Mutating a nanobody against the SMI1-KNR4 cell-wall protein of Lentzea

Target sequence: MDLVDTWRALLGDVGKPAPQVDWAAVEAELGTALPADYRVLAENYPGLDIGQFLSVFHPVSSGPDEFSLREFAEQTLGNLRKLREDVPGLIPHPLHPEPGGVLPWGVTDNNDFLCWLRKGEPDEWPVVVTSVHEWWVHEGNMQSFLVGVLKREIVCPLFPDDFPDEDVVVESV

Starting nanobody, numbered sequentially along the chain: QVQLVETGGGLVQPGGSLRLSCTASGFSLYIARVTWYRQAPGKQRELVAVIRRPNGRTNYTDSVRGRFTISRDNTKNMVYLQMNSLKPEDTAVYYCNVPGSDSWGQGTQVTVSS

Folding the sequences together gives this model.
């Protein structure tokens, strides 16, 4: 199975080239290696906006007003740490860079956060979706999550019933 | 919960301008959809403008389209509502909010007096 072919079939052509990625620098700044499915996505696509609802962050910012993956993750983790301090027991997972911590990579228009759960090797990391008050685990990688959701083969309980619509549009950020 | 602070309201004459500001302490507004609402005395709170995260797409209620502009400054963690060509019917308390917030800030009063 070819990761690139799966991404292309799912996402189509967004009309913008992917920025070049210095993976050694990205992974050093994040403090972790990243999964192959995400790396292939980022090598072939810029940051994505799916159905005007689900955003996927790219390692390289598209401009000064756009967050890179690292900037998005740092902001989201900062917010989660403050909530963990304020409401003991609210956050049921460690927070990156803690061992086994969640590492955010996307967000919805309803402020659901999409994260890797860093248990095991990067290619084995499941996806966690959270509104902070609700936490849900997809027992598969990022590509299987996005394929499953966009083909309506997986129901994420945090997502609204009308996502994705029949003619979901994938756009560059 | 998330607490947003609205500032920049005031008293202006019809045709005047004001810029409202929305900020949050300890939370990034970049990662959230930010919506401005307003509430006039005796009326229900209504949506005025929205700015979406990543690409900054905006939408407006019809009565303000072309006169109001919502924008974001990520370096200052602020969202703005630029209000031009103000009319008496724009008089209201203006609030900003994000999804998942159960509480409203104090808002900022805009009064357009003929």
């Amino acid at each position: 199975m070819d990761l690139v072919d799966t991404w292309r079939a799912l996402l189509g052509d967004v009309g913008k080239p992917a920025p070049q990625v210095d993976w050694a620098a990205v992974e050093a700044e994040l403090g972790t290696a990243l999964p192959a499915d995400y790396r292939v996505l980022a090598e072939n696509y810029p940051g994505l906006d799916i159905g005007q609802f689900l955003s996927v962050f790219h390692p390289v910012s598209s401009g000064p007003d756009e967050f890179s993956l690292r900037e998005f993750a740092e902001q989201t983790l900062g917010n989660l740490r403050k909530l963990r301090e304020d409401v003991p027991g609210l956050i049921p997972h460690p927070l990156h860079p803690e061992p086994g911590g969640v590492l955010p990579w996307g967000v919805t228009d309803n402020n659901d956060f999409l994260c890797w759960l860093r248990k095991g090797e990067p290619d084995e990391w499941p996806v966690v979706v959270t509104s902070v008050h609700e936490w849900w685990v997809h027992e598969g990688n990022m590509q299987s999550f996005l394929v499953g959701v966009l083909k309506r083969e997986i129901v994420c309980p945090l997502f609204p019933d009308d996502f994705p619509d029949e003619d979901v549009v994938v756009e560059s950020v | 919960q998330v607490q947003l602070v609205e500032t920049g309201g005031g008293l202006v004459q019809p045709g005047g301008s004001l810029r409202l500001s929305c900020t949050a302490s300890g939370f990034s507004l970049y990662i959230a959809r930010v919506t401005w609402y307003r509430q006039a005395p005796g009326k229900q709170r209504e949506l005025v403008a929205v700015i979406r995260r990543p690409n900054g797409r905006t939408n407006y209620t019809d009565s303000v389209r072309g006169r109001f502009t919502i924008s974001r400054d990520n370096t200052k963690n602020m969202v703005y509502l630029q209000m031009n060509s103000l009319k008496p019917e724009d008089t209201a308390v203006y609030y900003c909010n994000v999804p998942g917030s159960d509480s409203w800030g104090q808002g900022t009063q805009v009064t357009v007096s003929s």

All structures and binding outcomes here are computed predictions, not measurements.

Bearing the Gly100Asn mutation, the nanobody is predicted to bind more strongly. The CDR3 glycine has no lasting contact with the target, whereas the asparagine hydrogen-bonds to the backbone of target Asn110. That added polar anchor probably outweighs the loss of a hydrogen bond between nanobody Arg53 and target Ser55. This variant becomes the working design.

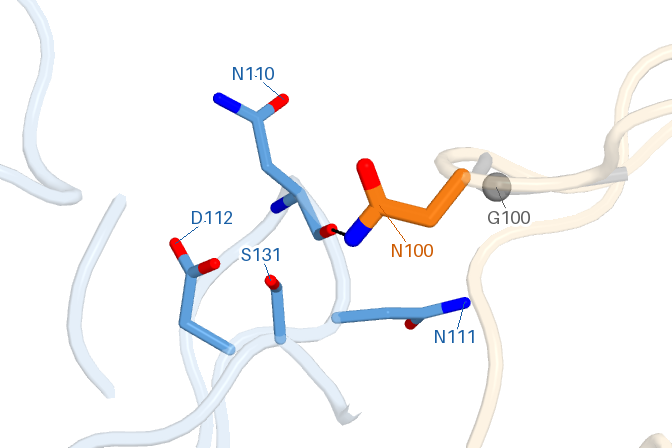
Gly100Asn near target Asn110, Asn111, Asp112 and Ser131, with the old side chain gray, the new one orange and target residues blue. Dashes in these pictures mark polar contacts in a single prediction; the text counts only contacts that most of the models share.

In silico, Ala32Leu in CDR1 should leave affinity about the same. The alanine only grazes target Asn111, and the longer leucine rests against it. Laying a hydrocarbon against a polar amide apparently earns little, and Ala32 stays.

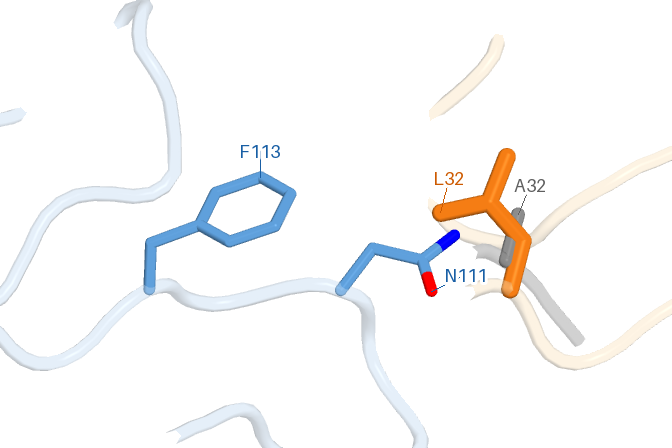
Ala32Leu with target Asn111 and Phe113.

The model suggests that Ser28His, also in CDR1, leaves affinity roughly where it was. The serine's backbone hydrogen bond to target Asn79 gives way to ring contacts with target Phe67 and Gln75. Nanobody Arg53 regains its bond to target Ser55, while nanobody Arg52 loses a salt bridge to target Asp49. The changes seem to cancel, and the histidine is not kept.

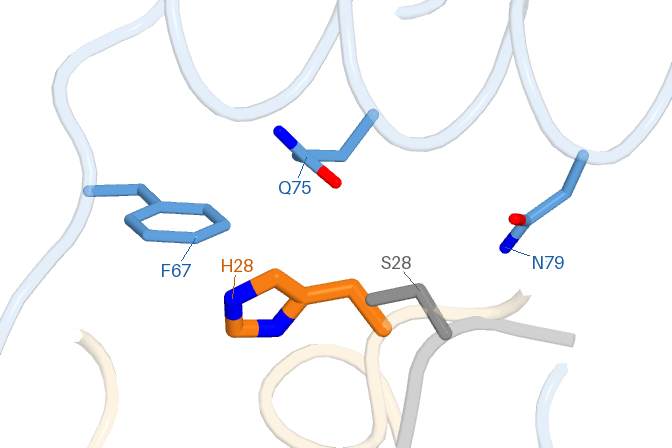
Ser28His with target Phe67, Gln75 and Asn79.

What Phe27His in CDR1 and Arg53Leu in CDR2 together do to predicted binding is weaken it. The nanobody shifts, and His27 hydrogen-bonds to target Asp86, where the phenylalanine had no stable partner. Arg53 only brushed target Glu66, and Leu53 makes no lasting contact. This variant cannot separate the two mutations, and neither is retained.

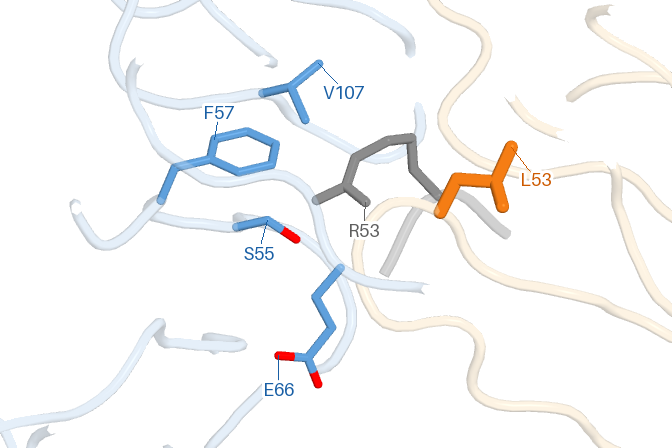
Arg53Leu, from the variant that also carries Phe27His, with target Ser55, Phe57, Glu66 and Val107.

With Arg53Leu alone, the nanobody is expected to bind less strongly. A glancing contact with target Glu66 becomes one with target Asp65, and other residues even gain contacts, so the contacts do not explain the drop. Losing a positive charge near an acidic loop may matter. The leucine could account for the previous result without His27, and Arg53 stays.

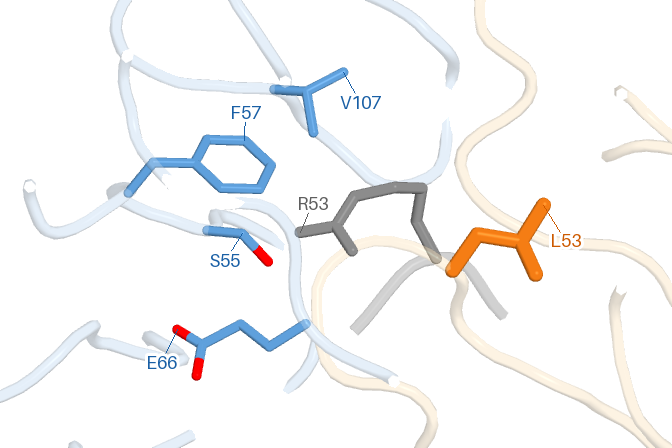
Arg53Leu with target Ser55, Phe57, Glu66 and Val107.

In silico, Ser28Thr should raise affinity. Threonine keeps the backbone hydrogen bond to target Asn79 and adds contact with target Gln75, while nanobody Ala32 settles against target Asp109. An extra methyl group seems enough to reach this target helix without giving up the bond that histidine lost. Thr28 joins Asn100 in the working design.

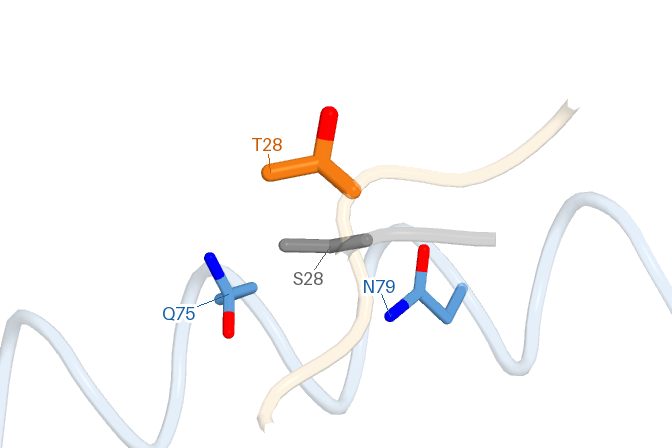
Ser28Thr with target Gln75 and Asn79.

The model suggests that Arg33Asn in CDR1 leaves affinity lower than before. The arginine lies against target Asp109 and forms a salt bridge with it; the asparagine instead hydrogen-bonds to that residue's side chain and backbone. The nanobody moves, and its Tyr30 comes away from target Phe57, Phe72 and Val107. New contacts from nanobody Thr28 and Ile31 apparently fail to compensate here, so the mutation is set aside.

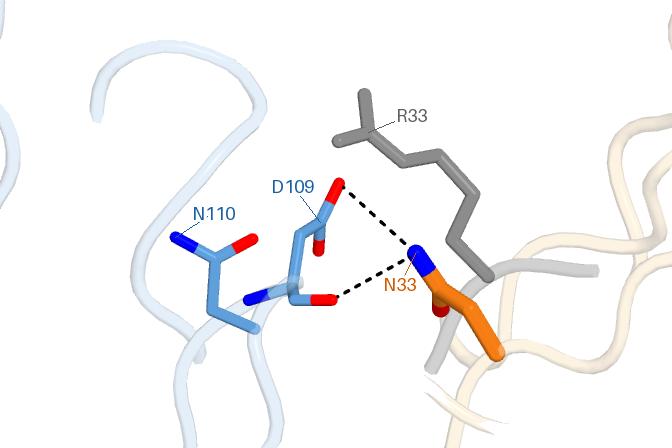
Arg33Asn with target Asp109 and Asn110.

The predicted effect of Arg53Ala is to weaken binding. In the working design the arginine lies against target Phe67, while alanine makes no stable contact. The salt bridge from nanobody Arg33 to target Asp109 also goes, as do contacts from nanobody Pro54 and Asn55. In this setting Arg53 may help hold its neighbours in place, and it is retained.

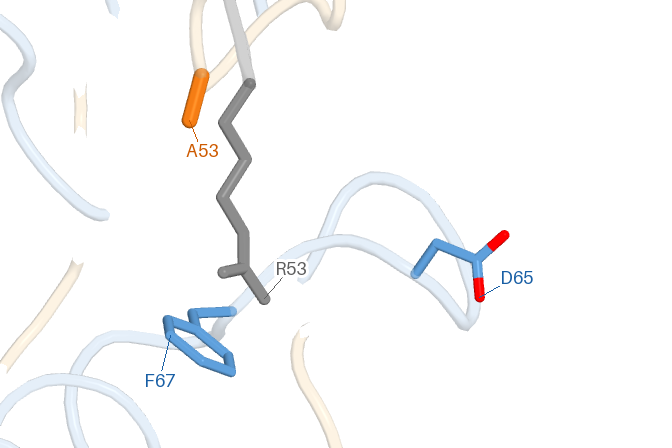
Arg53Ala with target Asp65 and Phe67.

Bearing Arg57Asn in CDR2, the nanobody is predicted to bind less strongly. The arginine forms a salt bridge with target Glu171, and the shorter, neutral asparagine finds no steady partner. Losing that charge pair is the likely cost, though nanobody Tyr30 and Ala32 also lose contacts. The working design is unchanged.

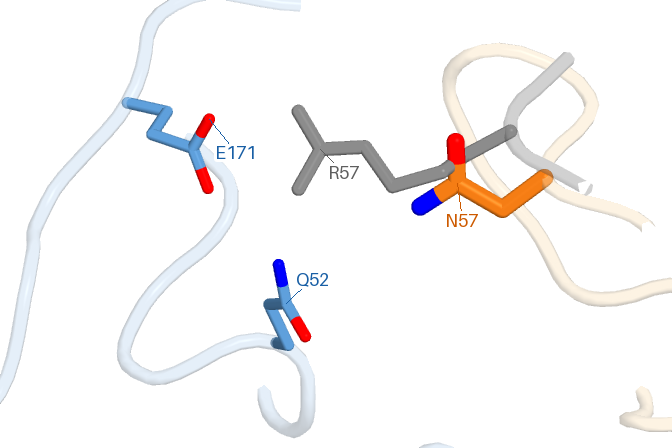
Arg57Asn with target Gln52 and Glu171.

In silico, Arg52Leu in CDR2 should lower affinity sharply. Arg52 forms salt bridges with target Asp49 and Asp109 and lies against target Gln52. Leucine still touches Asp109 but offers its charge nothing, and nanobody Arg33 loses its own bridge to that aspartate. Nanobody Arg57 picks up target Asp49, apparently a poor substitute, and Arg52 stays.

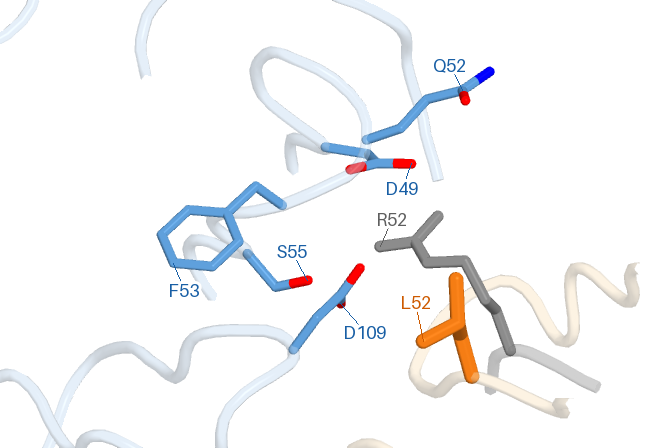
Arg52Leu with target Asp49, Gln52, Phe53, Ser55 and Asp109.

The model suggests that Arg52Tyr leaves affinity far lower than before. Like leucine, tyrosine keeps only a close contact with target Asp109, and the salt bridges from nanobody Arg33 and Arg57 disappear as well. Since neither an aliphatic nor an aromatic side chain will do, the position probably needs its positive charge. The arginine is kept.

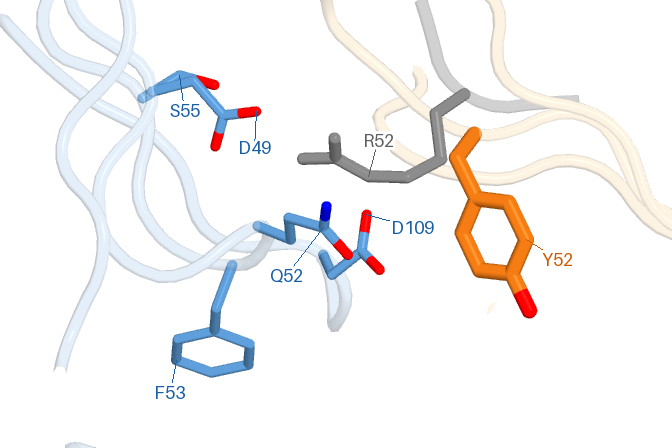
Arg52Tyr with target Asp49, Gln52, Phe53, Ser55 and Asp109.

What Tyr30Val in CDR1 and Asn55Asp in CDR2 jointly do to computed binding is weaken it. Tyr30 sits among target Phe57, Phe67, Phe72 and Val107, with a backbone hydrogen bond to target Gln75; in the shifted complex, valine reaches only Phe67. Asn55 hydrogen-bonds with target Glu66 and Ser172, whereas aspartate loses those bonds and brings a negative charge close to target Asp49. Either lost packing or repulsion could be responsible, and both mutations are dropped.

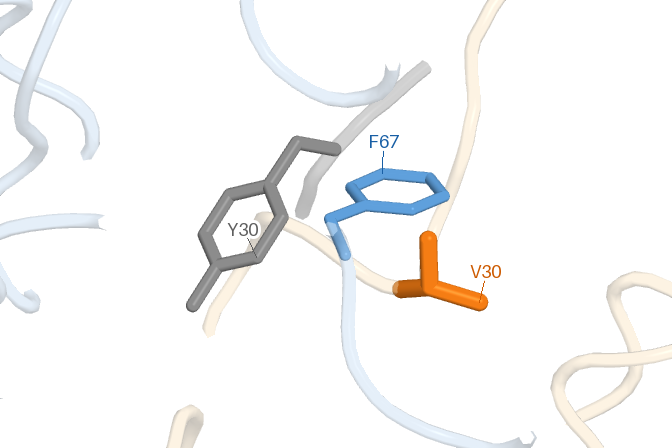
Tyr30Val with target Phe67, the old nanobody superposed on the new pose.

Carrying Arg33Asn and Asn55Asp together, the nanobody is expected to bind less strongly. Asn33 trades the salt bridge with target Asp109 for a hydrogen bond to its backbone, and Asp55 again sits near the like charge of target Asp49. The nanobody shifts and its Tyr30 loses packing, much as with Arg33Asn alone. That mutation already lowered predicted affinity, so the aspartate's share is uncertain. Neither is carried forward.

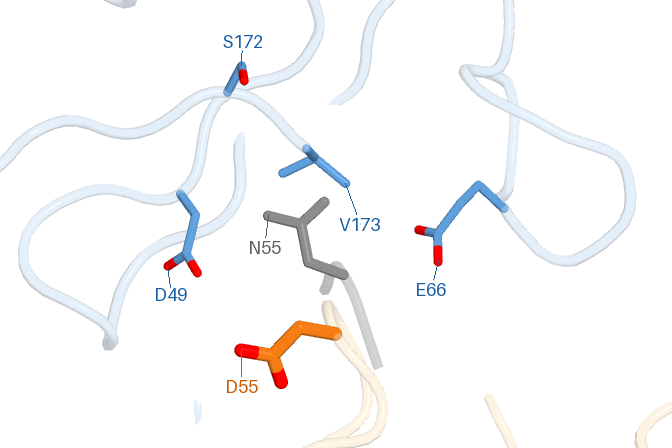
Asn55Asp, from the variant that also carries Arg33Asn, with target Asp49, Glu66, Ser172 and Val173.

In silico, Arg33Asn combined with Arg53Ala should raise affinity greatly, although each alone lowered it. The nanobody takes up a new position. Asn33 gives up the salt bridge but stays against target Asp109, and now hydrogen-bonds to the backbone of target Thr108 and, through both side chain and backbone, to target Asn111. Ala53 only skims target Phe67, where the arginine had rested.

Nanobody Tyr30 again leaves target Phe57, Phe72 and Val107, this time gaining target Gln75, to which nanobody Thr28 also hydrogen-bonds. My reading is that removing both long side chains permits a fit that removing either one does not. The gain belongs to the pair, and both enter the working design.

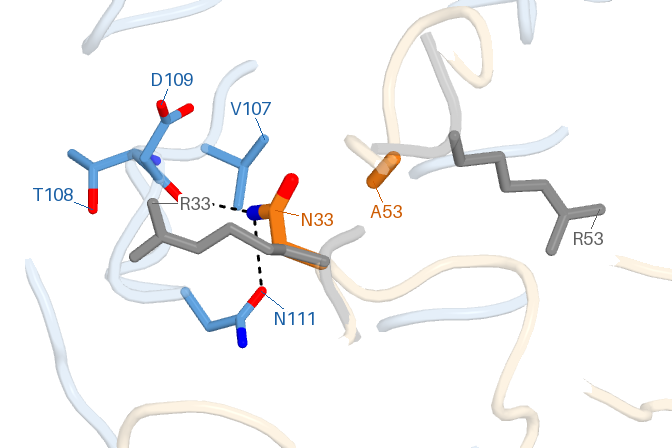
Arg33Asn and Arg53Ala with target Val107, Thr108, Asp109 and Asn111, the old nanobody superposed on the new pose.

The model suggests that Gly56Tyr in CDR2 leaves affinity much lower than before. Glycine has only marginal contact with target Asp65, and the tyrosine merely grazes that residue and Glu66. Despite some gains elsewhere, nanobody Pro54 loses its backbone hydrogen bond with target Phe67, Asn55 leaves target Glu66, and Asn33 loses packing against target Asn111. The loop may depend on glycine's small size or backbone freedom, and Gly56 stays.

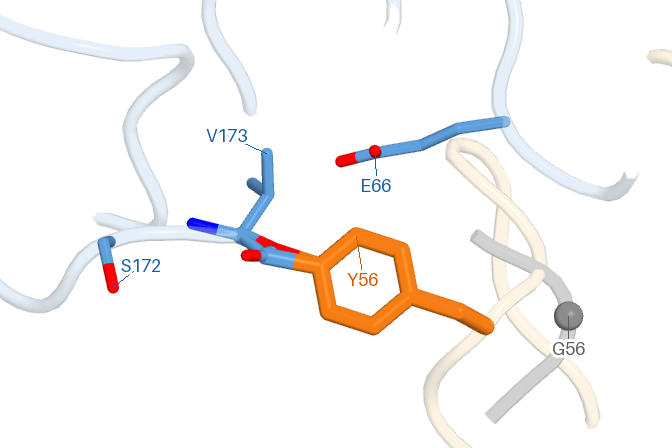
Gly56Tyr with target Glu66, Ser172 and Val173.

The best design overall therefore carries Ser28Thr, Arg33Asn, Arg53Ala and Gly100Asn. It is predicted to bind far more strongly than the starting nanobody, with a confidently modelled interface.

Final sequence: QVQLVETGGGLVQPGGSLRLSCTASGFTLYIANVTWYRQAPGKQRELVAVIRAPNGRTNYTDSVRGRFTISRDNTKNMVYLQMNSLKPEDTAVYYCNVPNSDSWGQGTQVTVSS

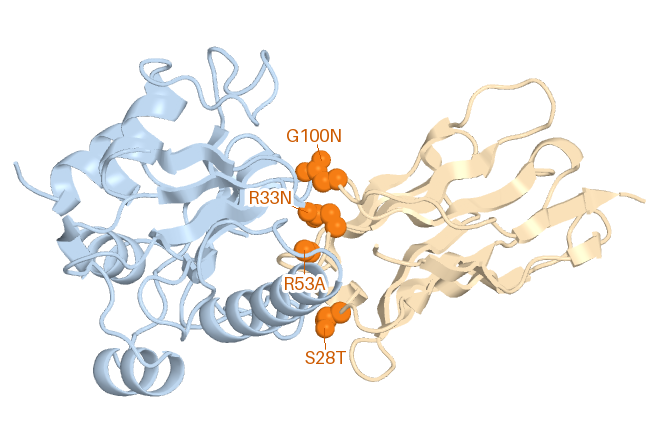
The whole final complex, with the target pale blue, the nanobody pale orange and side chains that differ from the start as orange spheres.

Against this target, the predictions favor a well-placed positive charge supported by compact hydrogen-bonding side chains. Nanobody position 52 wants arginine, bridging target Asp49 and Asp109. Asparagine at nanobody position 100 suits target Asn110, Asp112 and Ser131, and asparagine at 33 suits target Thr108 and Asn111 when paired with alanine at 53. Threonine at nanobody position 28 meets Gln75 and Asn79 on the target helix. Nanobody Tyr30 and Ile31 supply hydrophobic contact around target Phe67, whose backbone pairs with that of nanobody Pro54.

The predictions argue against neutral replacements for nanobody Arg52, a bulky ring in place of Gly56, and changing only one of Arg33 and Arg53. Arg57 is worth keeping, though it was tested only before the nanobody repositioned. More tentatively, since neither was tested alone, avoid shrinking Tyr30 or placing an acid at nanobody position 55, near target Asp49.